# A nanobody meets Bdellovibrio's ferrous iron transport protein A, swap by swap

The starting design is a nanobody that lies across the strands of its target, a putative ferrous iron transport protein A from Bdellovibrio, and reaches toward a neighbouring helix.

Target sequence: MNLHDMTIKSGQSVEITGFAGEDVLRERLHEMGLRVGSIITILGKAPFGGPLLIRFNTSFLALRKEEASCALVMLK

Starting nanobody: QLQLVESGGGLVQAGGSLRLSCTASGSTYLQGWFRQGPGKEREFVAYIDVETGGTYYADSVKGRFTISRDNAKNTLYLQMNSLKSEDTAVYYCAAIPAKNRAISVWGKGTRVTVSS

In silico complex, binder last:
């Protein structure tokens, strides 16, 4: 399950289990500090391809559709 | 250096409405509103992607609050309708500069008090 396709519920936490997709997109996620094992909280996703807002540590991050699609996750 | 200035907070009776404004001094990628109620952590309220116009709302405010933006004035708005006592909080405007995708700019906040 990737972060883009999962059902969004505000306040829900997920763990990153892996990364997939194009190298440039995976590098962007790593530059934001996301790693396998990262715990993130879903804050919201705009409809129609809008970005996903997440909380990671003390930061709030915005992931575009293509970036979120590269993050493999499981519910926590 | 990007700066955000909020205005429009105040005291309002439950069921009432308020409109918050946030003027930005520079370019943004995403803008949004967060709020912090007494004794609580800062929580997400709504955001808008400046480039696409896409919007998103926290479940607790969906249908009651509307986020919008006047690009010419570089001003973000939050229309708050059907206010409840649990909406009482300091409301913060926030922005994500395009290059880092993290919220790194916050306003000083504007207080909203909803009385019963």
């Amino acid at each position: 399950m990737n972060l883009h396709d999962m059902t969004i519920k505000s306040g829900q936490s997920v763990e990153i289990t892996g990364f997939a997709g194009e190298d440039v997109l995976r590098e962007r996620l790593h530059e934001m500090g996301l790693r396998v094992g990262s715990i993130i909280t879903i804050l919201g996703k705009a409809p129609f391809g809008g970005p996903l807002l997440i909380r990671f540590n003390t930061s709030f991050l915005a992931l575009r559709k293509e970036e979120a699609s590269c993050a493999l996750v499981m519910l926590k | 250096q990007l700066q955000l200035v909020e205005s429009g907070g105040g005291l309002v009776q439950a069921g009432g409405s308020l409109r918050l404004s946030c003027t930005a001094s520079g370019s943004t990628y995403l803008q949004g509103w967060f709020r912090q109620g007494p004794g609580k952590e800062r929580e997400f309220v709504a955001y808008i992607d400046v480039e696409t116009g896409g919007t998103y709302y926290a479940d607790s405010v969906k249908g009651r609050f509307t986020i919008s933006r006047d690009n010419a004035k570089n001003t973000l708005y939050l229309q708050m309708n059907s206010l409840k006592s649990e909406d009482t909080a300091v409301y913060y405007c926030a922005a994500i500069p395009a290059k880092n995708r993290a919220i790194s700019v916050w306003g000083k906040g504007t207080r909203v008090t909803v009385s019963s």

Residues are numbered sequentially along each chain, not by an antibody scheme. In the nanobody's third binding loop, CDR3, R101 and I103 form backbone hydrogen bonds with target A62 and F60. Binder F34 and W106 also rest against target F60, while binder F44, Y47 and Y56 cover target L43 to A46, P51 and L53. Binder Y29 and E51 meet the target's loop residue R64.

All structures and outcomes here come from a structural model, so they are plausible predictions that no experiment has checked. Each variant is compared with its parent, the best design so far.

## 1. What does Y47D + Y56F + R101G + A102V do?

Result: The combination is predicted to weaken binding, so the start remains the parent.

In the parent, Y47 and Y56 flank CDR2 and lie on the target's strands, while R101 forms a salt bridge with target E67. Aspartate could be costly beside the nonpolar target P51 and L53, and glycine may loosen CDR3. The variant cannot be placed reliably, however, and no single swap can be blamed.

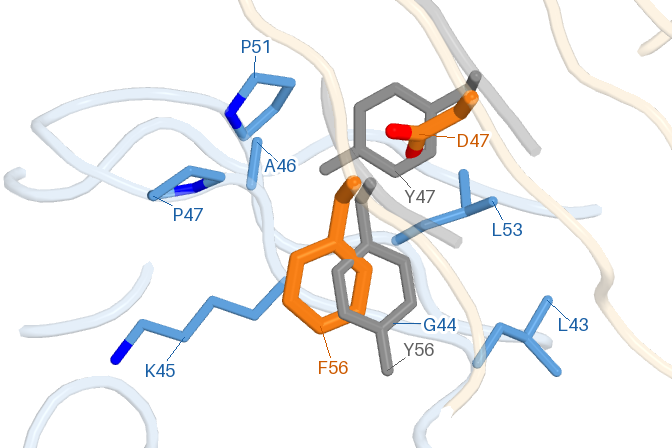
Y56F and Y47D near target L43 to P47, P51 and L53, with old side chains in gray, new ones in orange and target residues in blue. Throughout, dashed lines are the polar contacts of just the one model drawn; a bond that most other predictions lack is treated as absent in the text.

## 2. How does R101S fare alone?

Result: Predicted affinity is about the same, and the parent stays.

Serine gives up the salt bridge to target E67 and contact with R64, but also removes a positive charge near target R28 and R64. Those effects may cancel. Contact with target M32 and the backbone bond to A62 both survive.

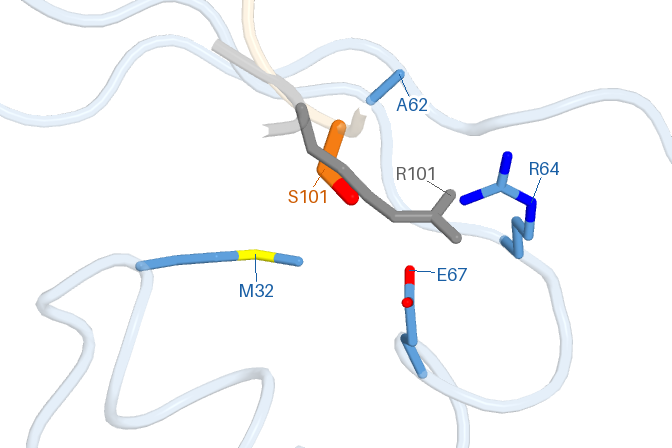
R101S beside target M32, A62, R64 and E67.

## 3. What happens with D49N in CDR2?

Result: This swap is expected to reduce affinity and is dropped.

Binder D49 rests against target P51. Asparagine is similar in size, but is neutral and has a different hydrogen-bonding pattern. With no dependable model of the new complex, the contacts do not explain the loss.

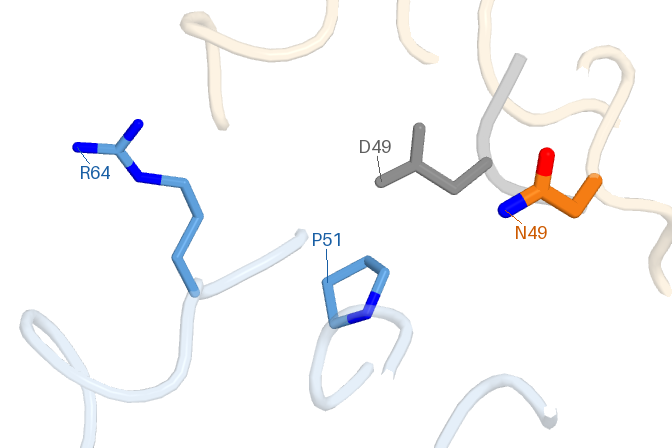
D49N near target P51 and R64.

## 4. What about Q31M + G54S + R101P + A102G?

Result: Together these are expected to hurt, and none is kept.

Binder Q31, G54 and A102 have little or no contact in the parent, whereas R101 pairs its backbone with target A62. Proline lacks a backbone NH and could disturb that pairing, especially beside a flexible glycine. This remains a guess, since four residues change and the variant's placement is uncertain.

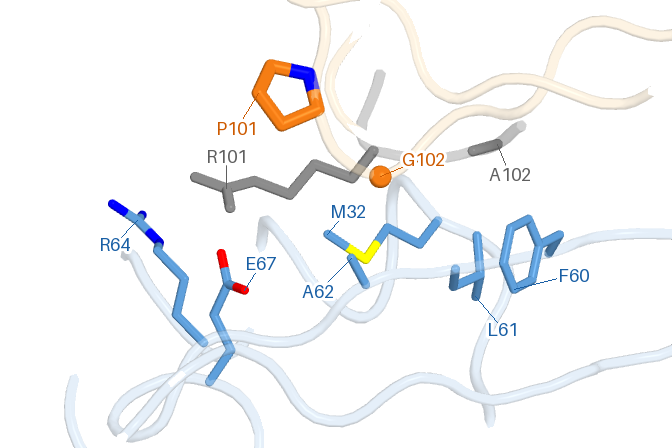
R101P and A102G with target M32, F60 to A62, R64 and E67.

## 5. Does L30I + Y56Q change the picture?

Result: Binding is predicted to hold roughly steady, leaving the parent in place.

Either residue at binder position 30 only grazes target P51 and A62. Glutamine at 56 loses the tyrosine's contacts with target L43 and A46, but stays on G44 and K45 and hydrogen-bonds to the K45 backbone. Binder Y47 also picks up target G44, so the trade looks even.

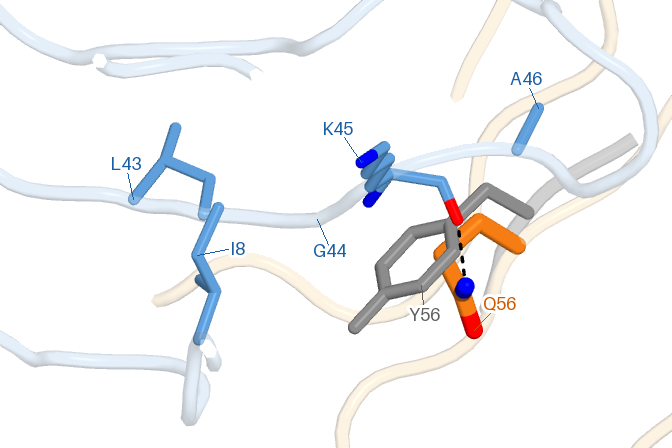
Y56Q beside target I8 and L43 to A46.

## 6. What does Y29F do in CDR1?

Result: No real change in affinity is expected, and the swap is set aside.

Tyrosine leans on target R64, and phenylalanine reaches P51 and A62 as well. The hydroxyl appears dispensable, though the added contacts bring no clear benefit.

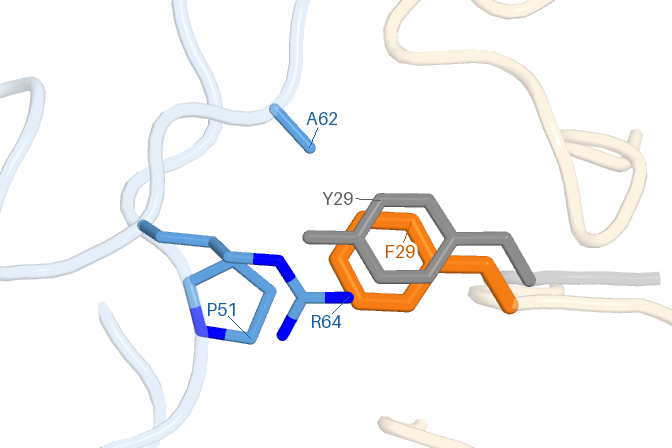
Y29F with target P51, A62 and R64.

## 7. How does E51D + R101S + A102G + I103V compare?

Result: The set is predicted to weaken binding and is not carried forward.

No trustworthy placement emerges. Shorter side chains could strain binder E51's salt bridge to target R64 and reduce binder I103's contact with target F60, while glycine may make CDR3 floppier. R101S is neutral alone, which points to the other swaps or to their combination.

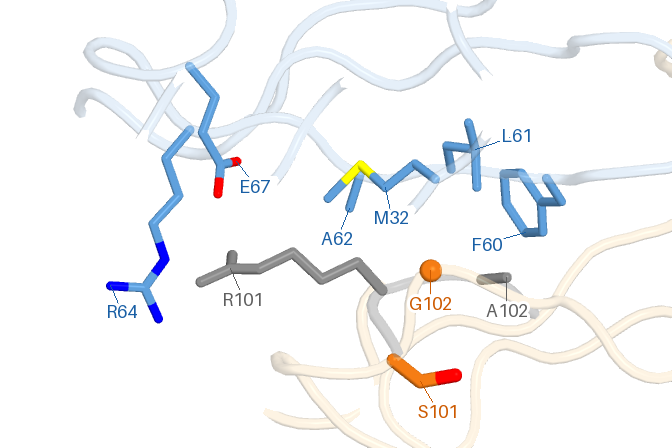
R101S and A102G near target M32, F60 to A62, R64 and E67.

## 8. What is the effect of I103F?

Result: I103F is expected to enhance affinity, and this variant becomes the parent.

Phenylalanine keeps the backbone bond and side-chain contact with target F60 and extends to L53. The larger ring probably fills the hydrophobic surface between these two strands more fully. Binder D49 eases away from target P51, evidently an affordable loss.

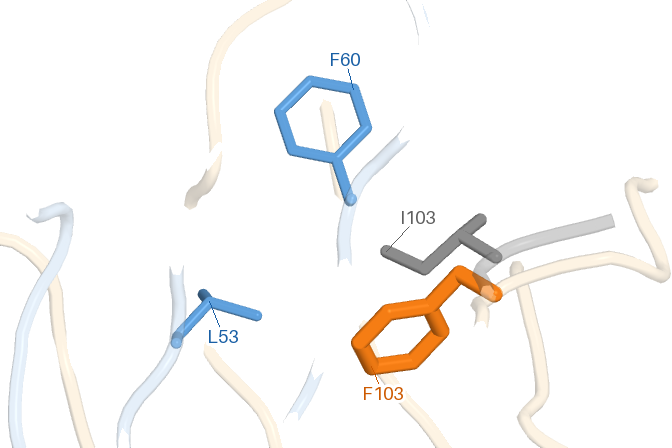
I103F against target L53 and F60.

## 9. What does Y29W do?

Result: This swap is predicted to strengthen binding greatly, and it joins I103F in the parent.

In the I103F design, binder Y29 only brushes target P51 and R64. Tryptophan settles against both, and against A62. Phenylalanine reaches the same three residues in variant 6 without benefit, so the broader indole surface may be what matters. The gain comes although binder Y47 loses contact with target A46, and binder R101 with target R64.

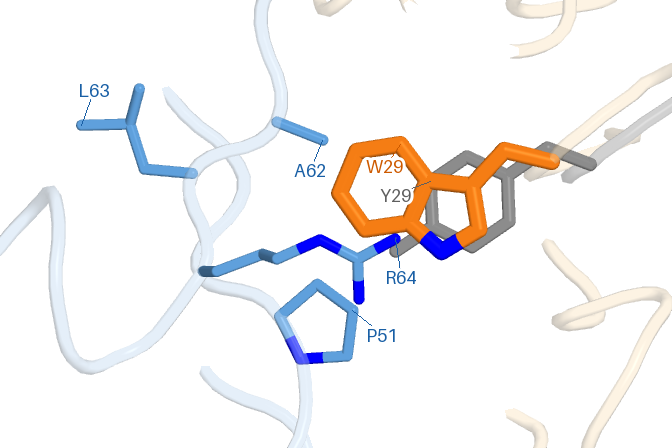
Y29W beside target P51 and A62 to R64.

## 10. And W29I at the same position?

Result: A large drop in affinity is predicted, so W29 stays.

Isoleucine holds none of the tryptophan's contacts with target P51, A62 and R64. Being hydrophobic is apparently not enough: a short, branched side chain seems unable to span the gap.

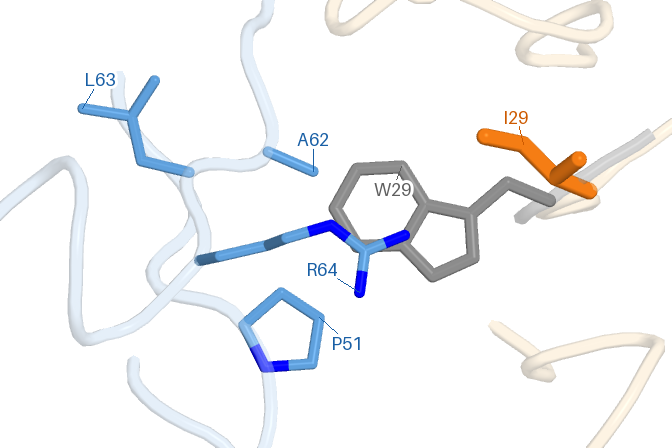
W29I with target P51 and A62 to R64.

## 11. Where does Y56V + R101Y lead?

Result: The pair is expected to help, and both swaps enter the parent.

Valine at 56 keeps the contacts with target G44, K45 and A46, and binder F44 gains target L43. Tyrosine at 101 retains target M32 and the backbone bond to A62, adds L61, and hydrogen-bonds to the backbone of E31 in the helix. The salt bridge to target E67 goes, but so does the like charge near R28 and R64. Contacts change most at 101, although neither swap is tested alone.

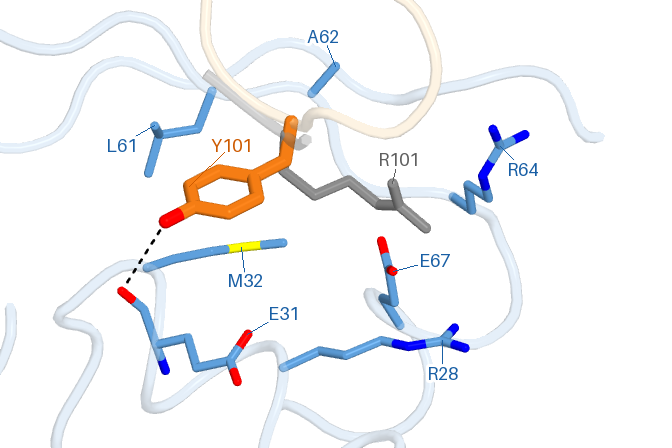
R101Y among target R28, E31, M32, L61, A62, R64 and E67.

## 12. What comes of Y47L + T55Q?

Result: Predicted binding is essentially unchanged, and the parent is retained.

Leucine at 47 keeps target L53 but loses the contact with P51 and the hydrogen bonds to the A46 and P51 backbones. Binder position 55 only skims target P47 either way. Binder E51 regains its salt bridge to target R64, which may compensate, or the tyrosine's bonds may simply be worth little.

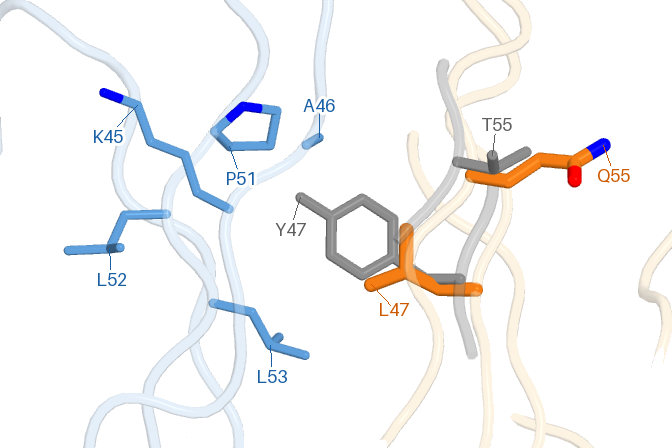
Y47L and T55Q near target K45, A46 and P51 to L53.

## 13. How does Y47F + V56E + Y101F + A102K fare?

Result: These four are predicted to strengthen binding, giving a new parent.

Both tyrosines lose their hydroxyl bonds to the target backbone, but the rings stay engaged: binder F47 lies on target A46, P51 and L53, and binder F101 on target E31, M32 and L61. Glutamate at 56 trades contact with target A46 for a bond to the K45 backbone.

Where alanine at 102 hardly reaches the target, lysine hydrogen-bonds to target S59 and lies along L61. The salt bridge from binder E51 to target R64 also returns. The credit belongs to the set as a whole.

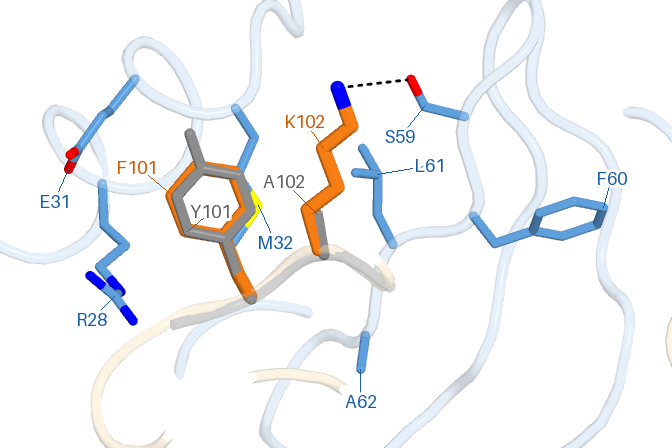
Y101F and A102K with target R28, E31, M32 and S59 to A62.

## 14. What if F101Y restores the hydroxyl?

Result: Affinity is expected to stay level, so F101 remains.

Tyrosine recovers the hydrogen bond to the backbone of target E31, and both rings contact M32 and L61. The bond may only just repay the cost of taking the hydroxyl out of water. This also suggests that Y101F does not drive the previous gain.

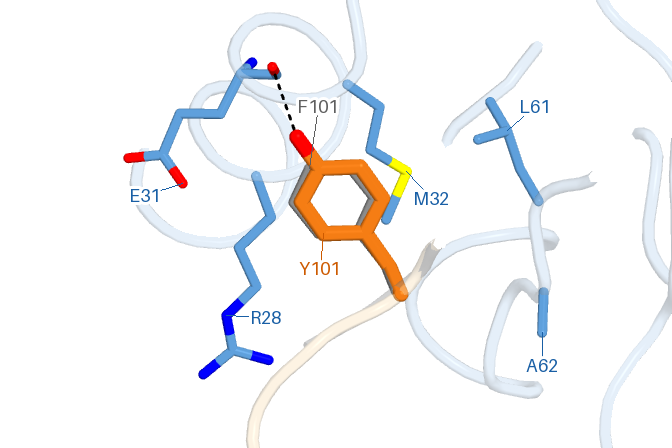
F101Y beside target R28, E31, M32, L61 and A62.

## 15. What if F101G removes the side chain?

Result: This swap is expected to reduce affinity and is discarded.

Glycine preserves the backbone bond to target A62 but loses E31, M32 and L61. Binder K102 also loses its bond to target S59, and a new contact between binder R42 and target F60 does not make up the difference. Even serine touches target M32 in variant 2, so lost packing and added flexibility may both contribute.

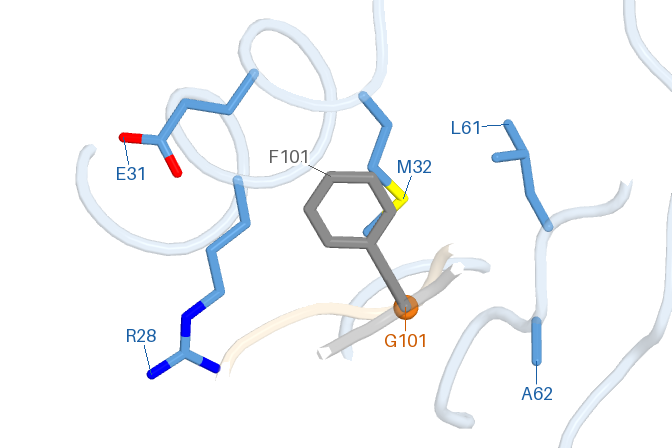
F101G near target R28, E31, M32, L61 and A62.

## 16. What does D49G + N100E do?

Result: The prediction is for much the same binding, and neither swap is kept.

Binder D49 now scarcely meets target P51, so glycine has little to lose. Glutamate at 100 suits the positive charges of target R28 and R64 but only grazes them, while binder E51 loses its salt bridge to target R64. The contacts leave open why glycine is tolerated at 49 here when asparagine is not in the starting design.

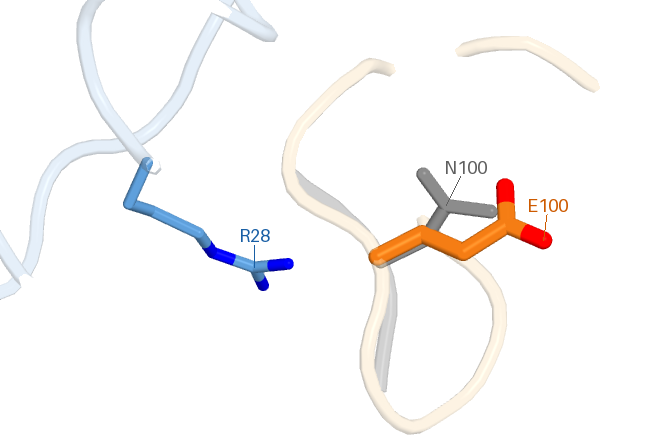
N100E near target R28.

## 17. How does E56A compare?

Result: It is expected to neither help nor hurt, and E56 stays.

Alanine still sits against target G44 and K45 but cannot hydrogen-bond to the K45 backbone through its side chain. Neither that bond nor the negative charge seems to add much.

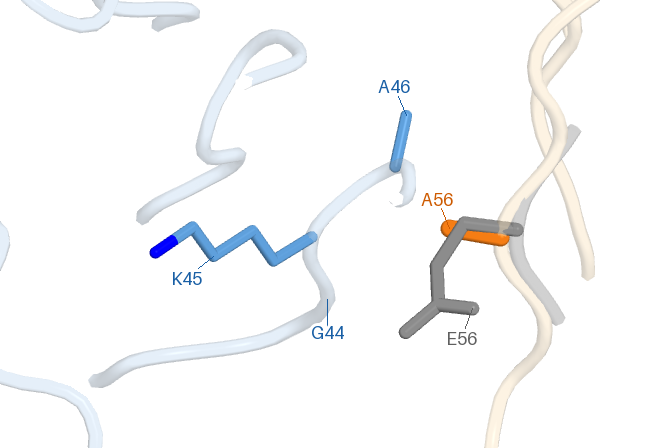
E56A with target G44, K45 and A46.

## 18. What about E56S?

Result: Predicted affinity hardly moves, so the parent stands.

Serine keeps the contacts with target G44 and K45, including the hydrogen bond. Binder R42 loses a backbone hydrogen bond to target R55 without evident cost. This stretch of target strand appears to accept many kinds of side chain.

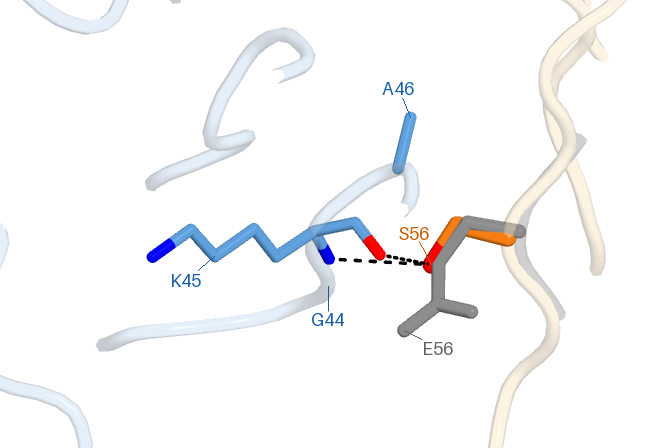
E56S beside target G44, K45 and A46.

## The best design and what this target wants

Variant 13 is the best overall and is predicted to bind far more strongly than the start, with a confidently modelled interface. Relative to the start, it carries Y29W + Y47F + Y56E + R101F + A102K + I103F.

Final sequence: QLQLVESGGGLVQAGGSLRLSCTASGSTWLQGWFRQGPGKEREFVAFIDVETGGTEYADSVKGRFTISRDNAKNTLYLQMNSLKSEDTAVYYCAAIPAKNFKFSVWGKGTRVTVSS

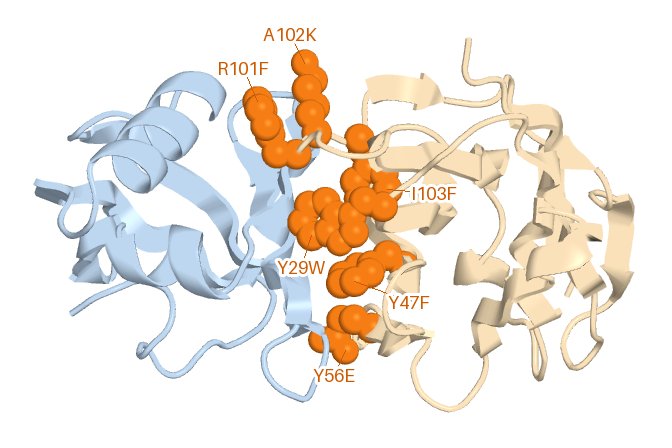
The whole final complex, with the target in pale blue, the binder in pale orange and side chains that differ from the start as orange spheres.

The predictions favor aromatic side chains arranged around CDR3's backbone pairing with target F60 and A62. The clearest preferences are tryptophan at binder 29, spanning target P51, A62 and R64, and phenylalanine at binder 103, bridging target L53 and F60. At binder 101, phenylalanine and tyrosine serve equally against target M32 and L61. Binder F34, F44 and W106 complete the hydrophobic face, though they are never varied.

Binder 47 appears content with a sizeable hydrophobic side chain on target L53, and 56 is permissive. Lysine at 102 fits beside target S59 and L61, but is supported only as part of a group. Individual side-chain hydrogen bonds seem to matter less than packing.

The predictions argue against a short, branched residue at binder 29, glycine at 101 and, at least in the starting design, asparagine at 49. Aspartate at 47, proline at 101 and glycine at 102 also deserve caution, although they appear only in combinations predicted to weaken binding.